# Shaping an antibody against Immunity protein 35

The starting design is an antibody Fv whose heavy and light chains both rest against Immunity protein 35 from Streptosporangiaceae.

Target: MPSAFTQQRLAHLESLAAELPERGLVGRMLGGDDPVLWVWHPGSGRQTIVFATPAKDGWLFLWSPAGQESADDPGHVADSVGKLLGTNP

Starting design: VH: QVQLVQSGAEVKKPGASVKVSCKASGYDFDEHYINWMRQAPGQGLEWMGWIFPETGKTTYADKFQGRVTFTLDTSISTAYMELSRLRSDDTAVYYCARYHVGFYEIFGLDIWGQGTLVTVSS VL: DVVMTQSPLSLPVTLGQPASISCRSSQSLLIGGSISLLHWYLQKPGQSPQLLIYEASNRASGVPDRFSGSGSGTDFTLKISRVEAEDVGVYYCMQDLQIPITFGQGTKLEIK

The two are predicted to dock like this:
Amino acid sequence: MPSAFTQQRLAHLESLAAELPERGLVGRMLGGDDPVLWVWHPGSGRQTIVFATPAKDGWLFLWSPAGQESADDPGHVADSVGKLLGTNP
Amino acid sequence: QVQLVQSGAEVKKPGASVKVSCKASGYDFDEHYINWMRQAPGQGLEWMGWIFPETGKTTYADKFQGRVTFTLDTSISTAYMELSRLRSDDTAVYYCARYHVGFYEIFGLDIWGQGTLVTVSS
Amino acid sequence: DVVMTQSPLSLPVTLGQPASISCRSSQSLLIGGSISLLHWYLQKPGQSPQLLIYEASNRASGVPDRFSGSGSGTDFTLKISRVEAEDVGVYYCMQDLQIPITFGQGTKLEIK
Repeated sequence: MPSAFTQQRLAHLESLAAELPERGLVGRMLGGDDPVLWVWHPGSGRQTIVFATPAKDGWLFLWSPAGQESADDPGHVADSVGKLLGTNP
Repeated sequence: QVQLVQSGAEVKKPGASVKVSCKASGYDFDEHYINWMRQAPGQGLEWMGWIFPETGKTTYADKFQGRVTFTLDTSISTAYMELSRLRSDDTAVYYCARYHVGFYEIFGLDIWGQGTLVTVSS
Repeated sequence: DVVMTQSPLSLPVTLGQPASISCRSSQSLLIGGSISLLHWYLQKPGQSPQLLIYEASNRASGVPDRFSGSGSGTDFTLKISRVEAEDVGVYYCMQDLQIPITFGQGTKLEIK
């Protein structure tokens, strides 16, 4: 059985990845037991890395250079990443 | 079996419009971009743009902006490409293709339709 | 736009001999420092393109292991270890890091 954190981390990253296409973004999972999501904007060619991490009352997404938001609303996170990587979605 | 099936060949006069259909089967149509490419006789491949079926959101290559329109009928898993104000240099085979993004792999344009020849002549 | 440049544009080969096709991009195709968004296609005579290699080096389902891809960033190579009659056609490289998606000019492989 994978650990609860590994399973939850993957589930959060997958839910974010599902929100990316409608915002003009593409995501690709990297890593094995410690997965991360590489996200890029085909319109601009810019990219970032997104981590999912447990926090006091749930989970956070973190992304380079300074992004941090609750994983409760992956659509909002996708909007934020989209703004970082390109023109407004 | 995953496949994309396109409408048949068309012959058009300059100034007319053409609408090519692309019917998908064997996969979740809403989850993957449909791309349109064309290939003039003896020439290479040229990307015209893509549409995301879940939202209907489109992006057109600059060269075709203003002349091409992508639409959908999701009830029959079908995408359409309409090209207006046809010129003789629009003579080409037009292809649809699925852009396949897996979680752990980017497969690219992994399934293509069979192509639709559009001939524009006076 | 990302420009994809293939060489050679024409590639006559003898059956059973190896073949090699080069593709260069005008800018890096890397994501995550390790994955190149570069794909190879074969268009057989009278057919639509079919995916051979994705992410520079991975064979698509059903593609024989005589096909291999290598390279990273901007320089890529497709190799066929022993050319068969069914390999005849035009080979294209393609990048999907940026829109517009762009293809190389094509390399026509023929049996001499």

Every structure and binding change here is computed, and none has been checked by experiment. Binder residues carry H: or L: for the heavy or light chain, target residues have no prefix, and numbering is sequential along each chain.

The first two heavy-chain loops cover P21 and E22, while the third pairs its backbone with M29. H:I106 and the light chain surround R28 and W40, and L:I99 makes a backbone hydrogen bond with P42. Each new design is made from the best so far, called the working design.

## 1. L:E55R + L:Q98D

Q: Is L:E55R + L:Q98D predicted to raise binding?

A: No, it lowers it sharply. L:E55 forms a salt bridge with R28, and L:Q98 lies against G45. The variant cannot be placed reliably, so its contacts are unknown. Repulsion between arginines is plausible, but neither replacement is tested alone.

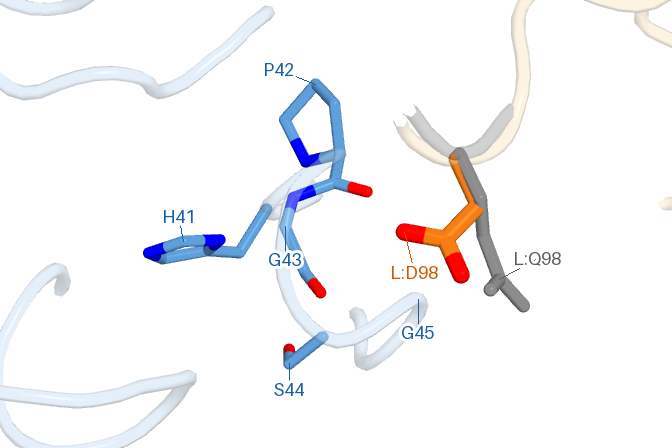
L:Q98D, overlaid on the earlier pose near P42 and G45, with the old side chain gray, the new one orange and target residues blue. Here and below, any dashes link polar atoms that lie close in one sampled model; the text follows the consensus of the predictions, so the two can differ.

## 2. L:I35D

Q: What is the expected outcome of L:I35D?

A: Probably diminished binding. The isoleucine rests against R28, and the variant has no dependable pose. Although aspartate could attract arginine, this spot may need nonpolar packing more than charge.

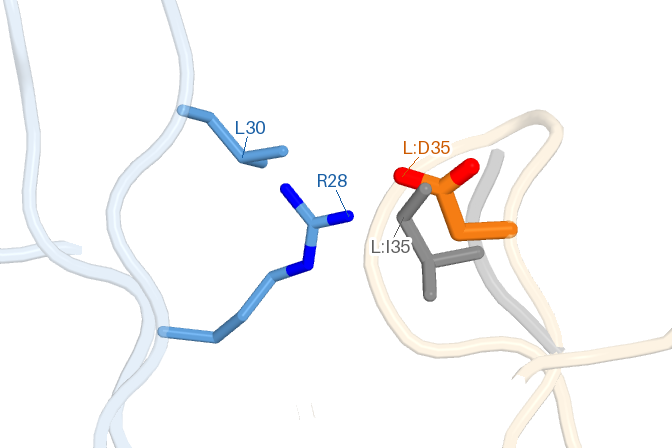
L:I35D, overlaid on the earlier pose beside R28 and L30.

## 3. L:G32A

Q: Would L:G32A bind less well than the working design?

A: No, it is predicted to bind about as well. Glycine only grazes L30, W38 and Q47. Alanine's methyl settles against L30 and W38 without evident benefit, so glycine stays.

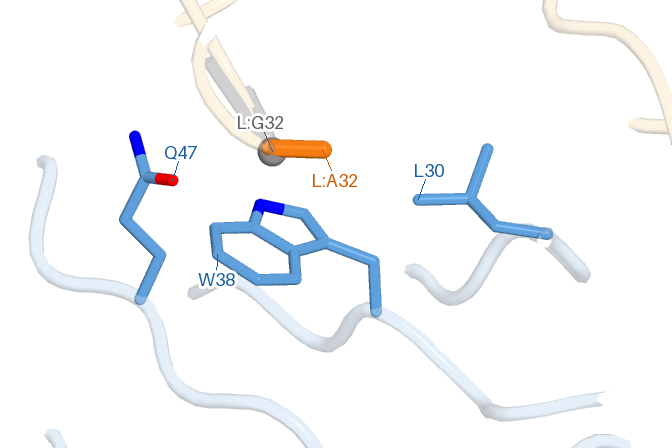
L:G32A with L30, W38 and Q47.

## 4. L:G32D + L:L37K

Q: Would L:G32D + L:L37K bind better or worse?

A: Far worse, by prediction. L:L37 normally leans on W40, and L:G32 sits near L30 and W38. Charges may suit this hydrophobic surface poorly, though no trustworthy pose shows what happens.

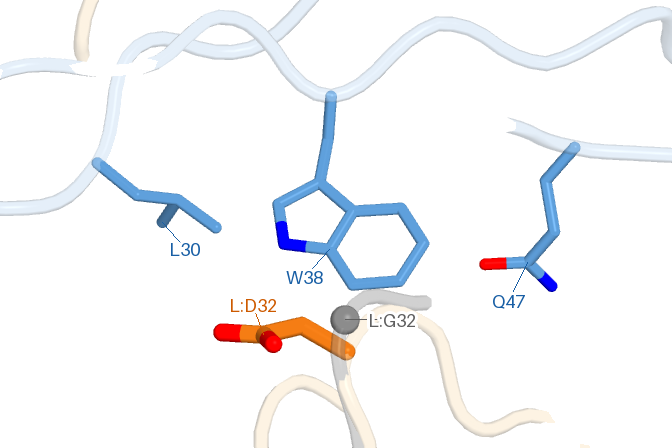
L:G32D with L30, W38 and Q47.

## 5. H:F52Y

Q: Does H:F52Y raise predicted binding?

A: It does, and it enters the working design. Both rings lie against P21 and E22. Tyrosine's hydroxyl may suit the polar surroundings, but the unchanged contacts do not explain the gain.

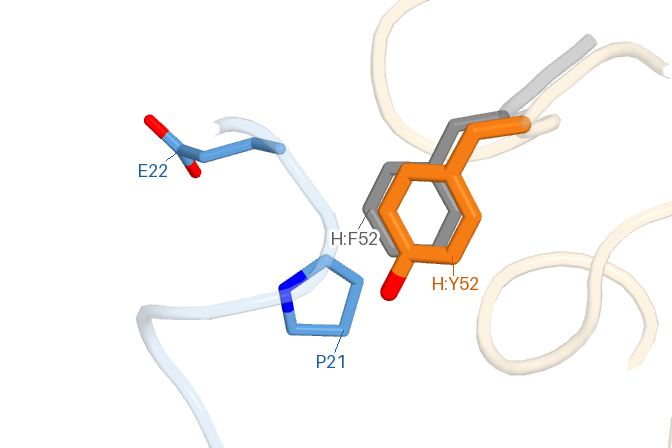
H:F52Y beside P21 and E22.

## 6. H:E105S + L:G32Q

Q: What should we expect from H:E105S + L:G32Q?

A: Probably much weaker binding. Either residue at H:105 merely brushes R28. In the working design, L:G32 now hydrogen-bonds through its backbone to Q47, and glutamine trades that bond for contact with L30 and I49. The L:L30 bond to Q47 also goes, as does packing of L:I31 on R28 and H:Y104 on L10. The longer side chain may displace its loop.

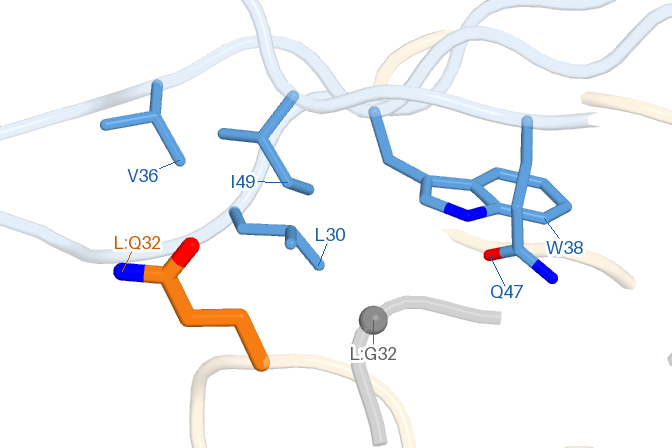
L:G32Q among L30, W38, Q47 and I49.

## 7. H:Y104W + L:I99L

Q: Would H:Y104W + L:I99L bind less well than the working design?

A: No, modelled binding is about equal, and neither is kept. Tryptophan gives up tyrosine's E14 hydrogen bond and L10 contact, stays on M29, and reaches L30 and G31. Leucine keeps P42 but loses G43. Their backbone bonds to R28 and P42 survive, which may explain the tolerance.

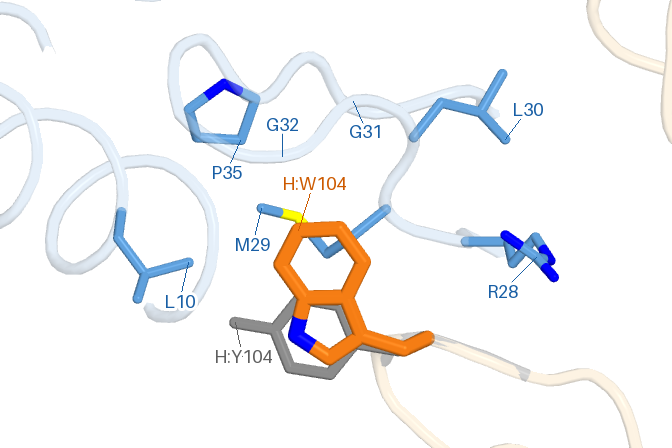
H:Y104W with L10, R28, M29, L30 and G31.

## 8. H:K57E + H:I106P

Q: Would H:K57E + H:I106P bind better or worse?

A: Worse, in the prediction. Glutamate loses lysine's hydrogen bond to the E22 backbone and brings a like charge near that residue. Proline keeps isoleucine's contact with R28 but loses W40, and neighboring loop contacts shift. Either replacement could be responsible.

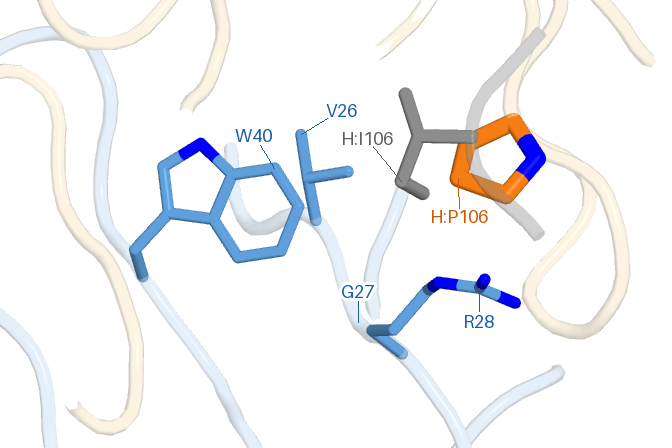
H:I106P with V26, R28 and W40.

## 9. H:Y33H + L:L37Y

Q: Does H:Y33H + L:L37Y raise computed binding?

A: No, it lowers it greatly. H:Y33 hydrogen-bonds to the P21 backbone, and L:L37 meets W40. Histidine may fall short and tyrosine may crowd W40, but the variant's placement is too uncertain to tell.

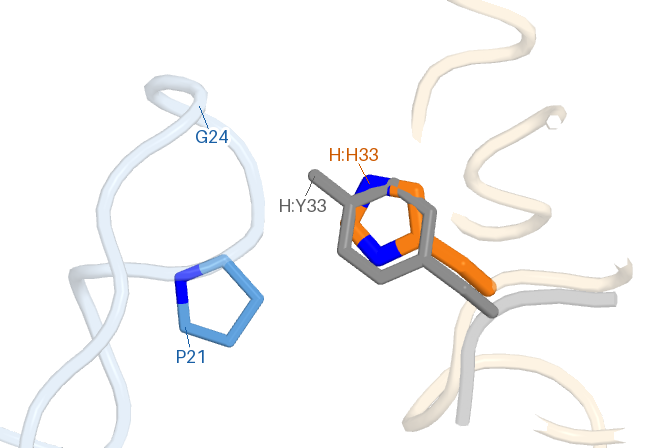
H:Y33H near P21 and G24.

## 10. H:G102T + L:G32K

Q: What is the expected outcome of H:G102T + L:G32K?

A: Probably a large loss of binding. Position H:102 hardly meets G27 before or after. Lysine at L:32 behaves as glutamine does, reaching L30 and I49 while the loop's backbone bonds to Q47 disappear. L:I31 again leaves R28, and H:Y104 leaves L10. The repetition suggests that long side chains fit poorly at L:32.

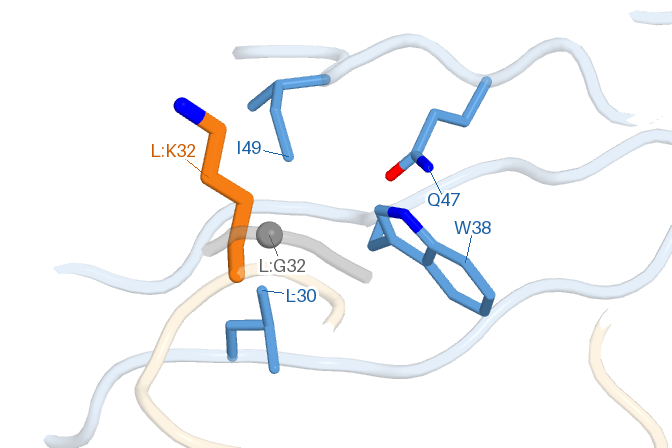
L:G32K among L30, W38, Q47 and I49.

## 11. H:I106V + L:G32E

Q: Would H:I106V + L:G32E bind less well than the working design?

A: Yes, far less well, by prediction. Valine, a carbon smaller than isoleucine, keeps R28 but loses W40. Glutamate reaches L30 and I49, and the backbone bonds to Q47 vanish again. Gains elsewhere, including an L:L97 backbone bond to W40, apparently cannot compensate.

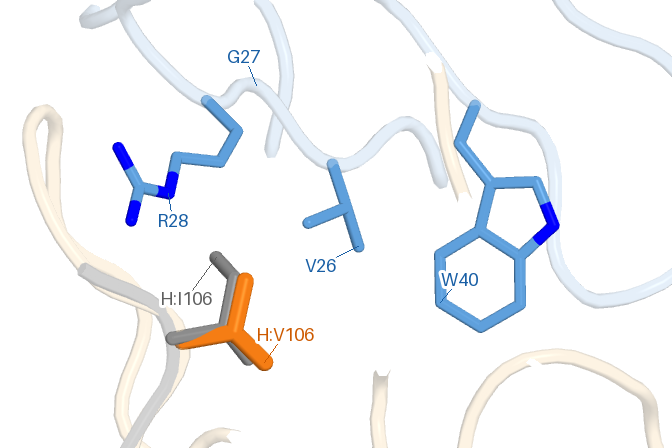
H:I106V with V26, R28 and W40.

## 12. H:F103V + L:I99T

Q: Would H:F103V + L:I99T bind better or worse?

A: Better, as modelled, and both are carried forward. Phenylalanine lies on the helix at E14 and A17. Valine leaves E14 and nestles among A17, G27, M29 and L37, keeping the backbone bond with M29. Threonine sheds isoleucine's packing on P42 and G43 but retains the backbone bond with P42. Valine's snug fit is a plausible cause, though its effect is not isolated.

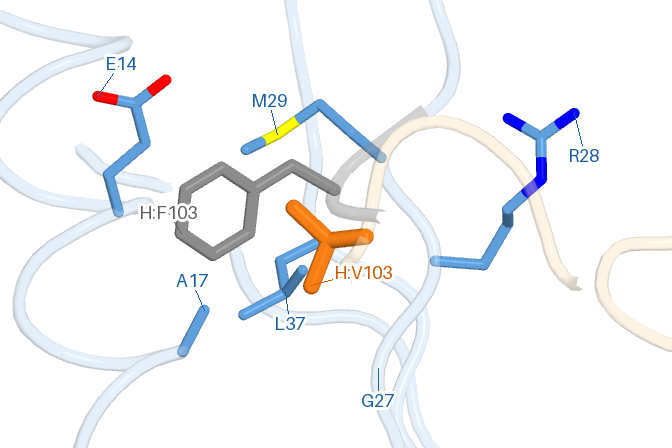
H:F103V among E14, A17, G27, M29 and L37.

## 13. L:L37P

Q: Is L:L37P predicted to raise binding?

A: No, it lowers it steeply. Leucine touches W40, whereas proline makes no lasting target contact. Across the interface, H:V103 also loses G27 and L37. Losing leucine's reach, or constraining the backbone, may shift how the whole antibody sits.

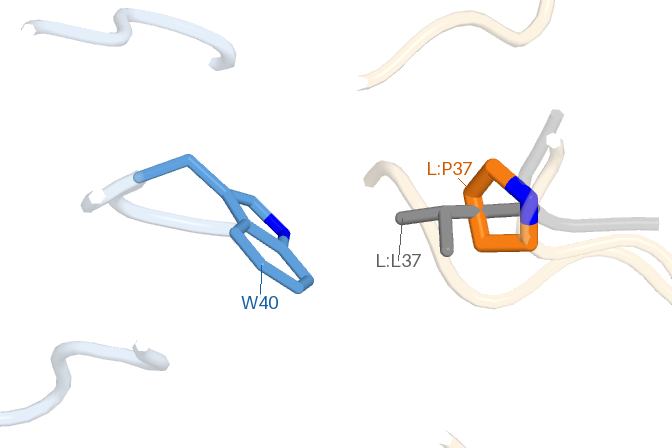
L:L37P beside W40.

## 14. H:E54K + H:T55N

Q: What should we expect from H:E54K + H:T55N?

A: Probably improved binding, so both join the working design. H:E54 holds a negative charge close to E22, and lysine rests a positive side chain there instead. Asparagine keeps threonine's contact with E22 and adds a hydrogen bond to its backbone. Relieved repulsion and the new bond may both contribute.

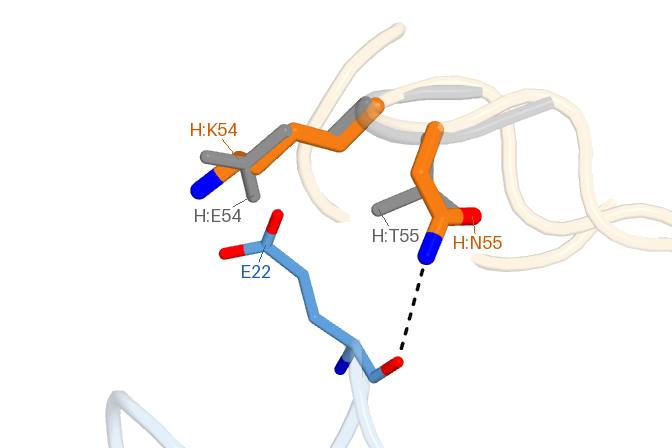
H:E54K + H:T55N around E22.

## 15. H:Y33M + L:I31S

Q: Would H:Y33M + L:I31S bind less well than the working design?

A: Yes, predicted binding is much weaker. Methionine lacks tyrosine's hydroxyl and loses the P21 hydrogen bond. L:I31 spans R28, W40 and Q47, but the small serine retains only W40. H:V103 also slips from G27 and L37. The two effects cannot be separated.

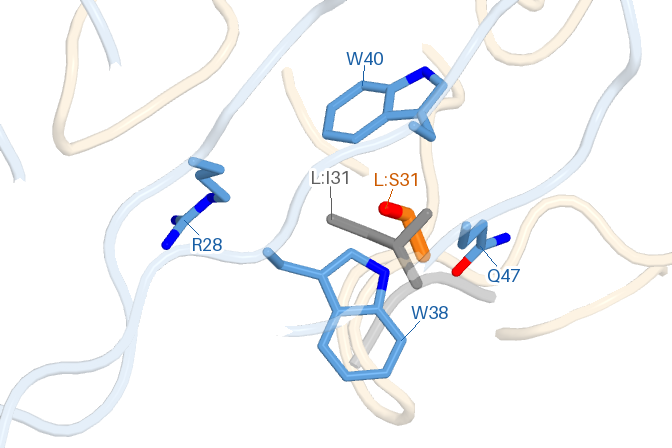
L:I31S with R28, W38, W40 and Q47.

## 16. H:Y52Q + L:D96T

Q: Would H:Y52Q + L:D96T bind better or worse?

A: Much worse, as computed. Glutamine exchanges the ring's packing on P21 and E22 for a hydrogen bond to the P21 backbone, while H:Y33 and H:N55 lose their bonds to that stretch. Position L:96 only skims W40 either way, although the neighboring L:L97 gains a backbone bond to it. The missing ring seems the likelier cause.

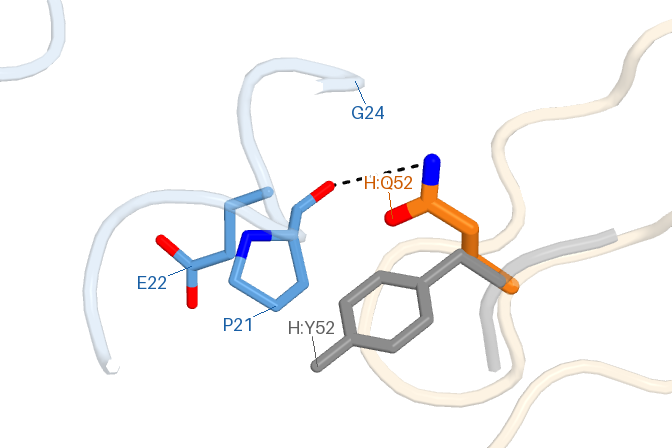
H:Y52Q near P21, E22 and G24.

## 17. H:E105D

Q: Does H:E105D raise predicted binding?

A: No, binding is flat, and glutamate stays. Both acids make only glancing contact with R28, so shortening the side chain while keeping its charge probably changes little.

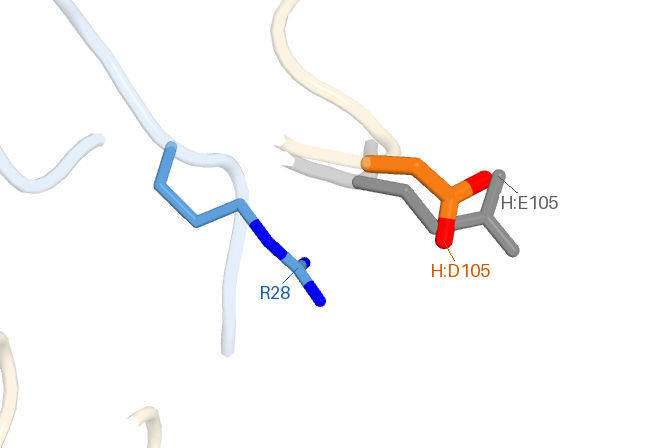
H:E105D near R28.

## What the target wants

The best design carries H:F52Y + H:E54K + H:T55N + H:F103V + L:I99T. It is predicted to bind far better than the start, and its interface is modelled with confidence.

Final design: VH: QVQLVQSGAEVKKPGASVKVSCKASGYDFDEHYINWMRQAPGQGLEWMGWIYPKNGKTTYADKFQGRVTFTLDTSISTAYMELSRLRSDDTAVYYCARYHVGVYEIFGLDIWGQGTLVTVSS VL: DVVMTQSPLSLPVTLGQPASISCRSSQSLLIGGSISLLHWYLQKPGQSPQLLIYEASNRASGVPDRFSGSGSGTDFTLKISRVEAEDVGVYYCMQDLQTPITFGQGTKLEIK

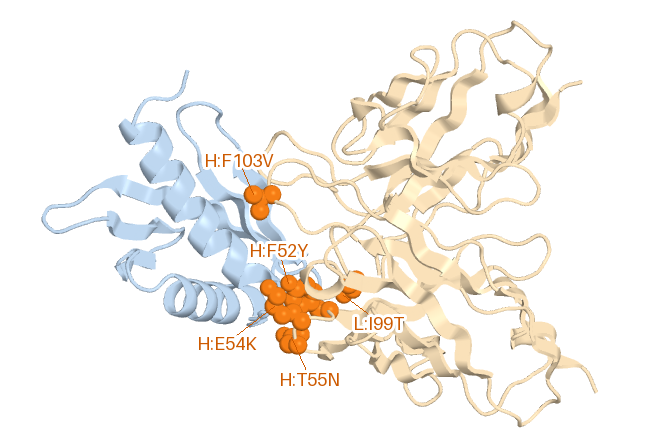
The final complex, with the target pale blue, the binder pale orange and side chains that differ from the start as orange spheres.

Around P21 and E22, the predictions favor tyrosine at H:33 for hydrogen bonding and at H:52 for packing, with a positive H:K54 and a polar H:N55. Beside M29, they favor a compact hydrophobic H:V103, tested only together with L:T99. Positions H:103, H:104 and L:99 accept the side-chain changes tried, all of which preserve their backbone hydrogen bonds.

Around R28 and W40, they favor keeping the aliphatic L:I31, L:I35, L:L37 and H:I106, plus the L:E55 salt bridge. Single replacements support L:I35 and L:L37 directly, while the evidence for the others comes from pairs. Near Q47, L:32 fares best as glycine or alanine.

The predictions argue against long or charged side chains at L:32, like charges facing E22 or R28, and loss of the H:52 ring. They also disfavor charge, proline or shorter side chains in the hydrophobic cluster around R28 and W40.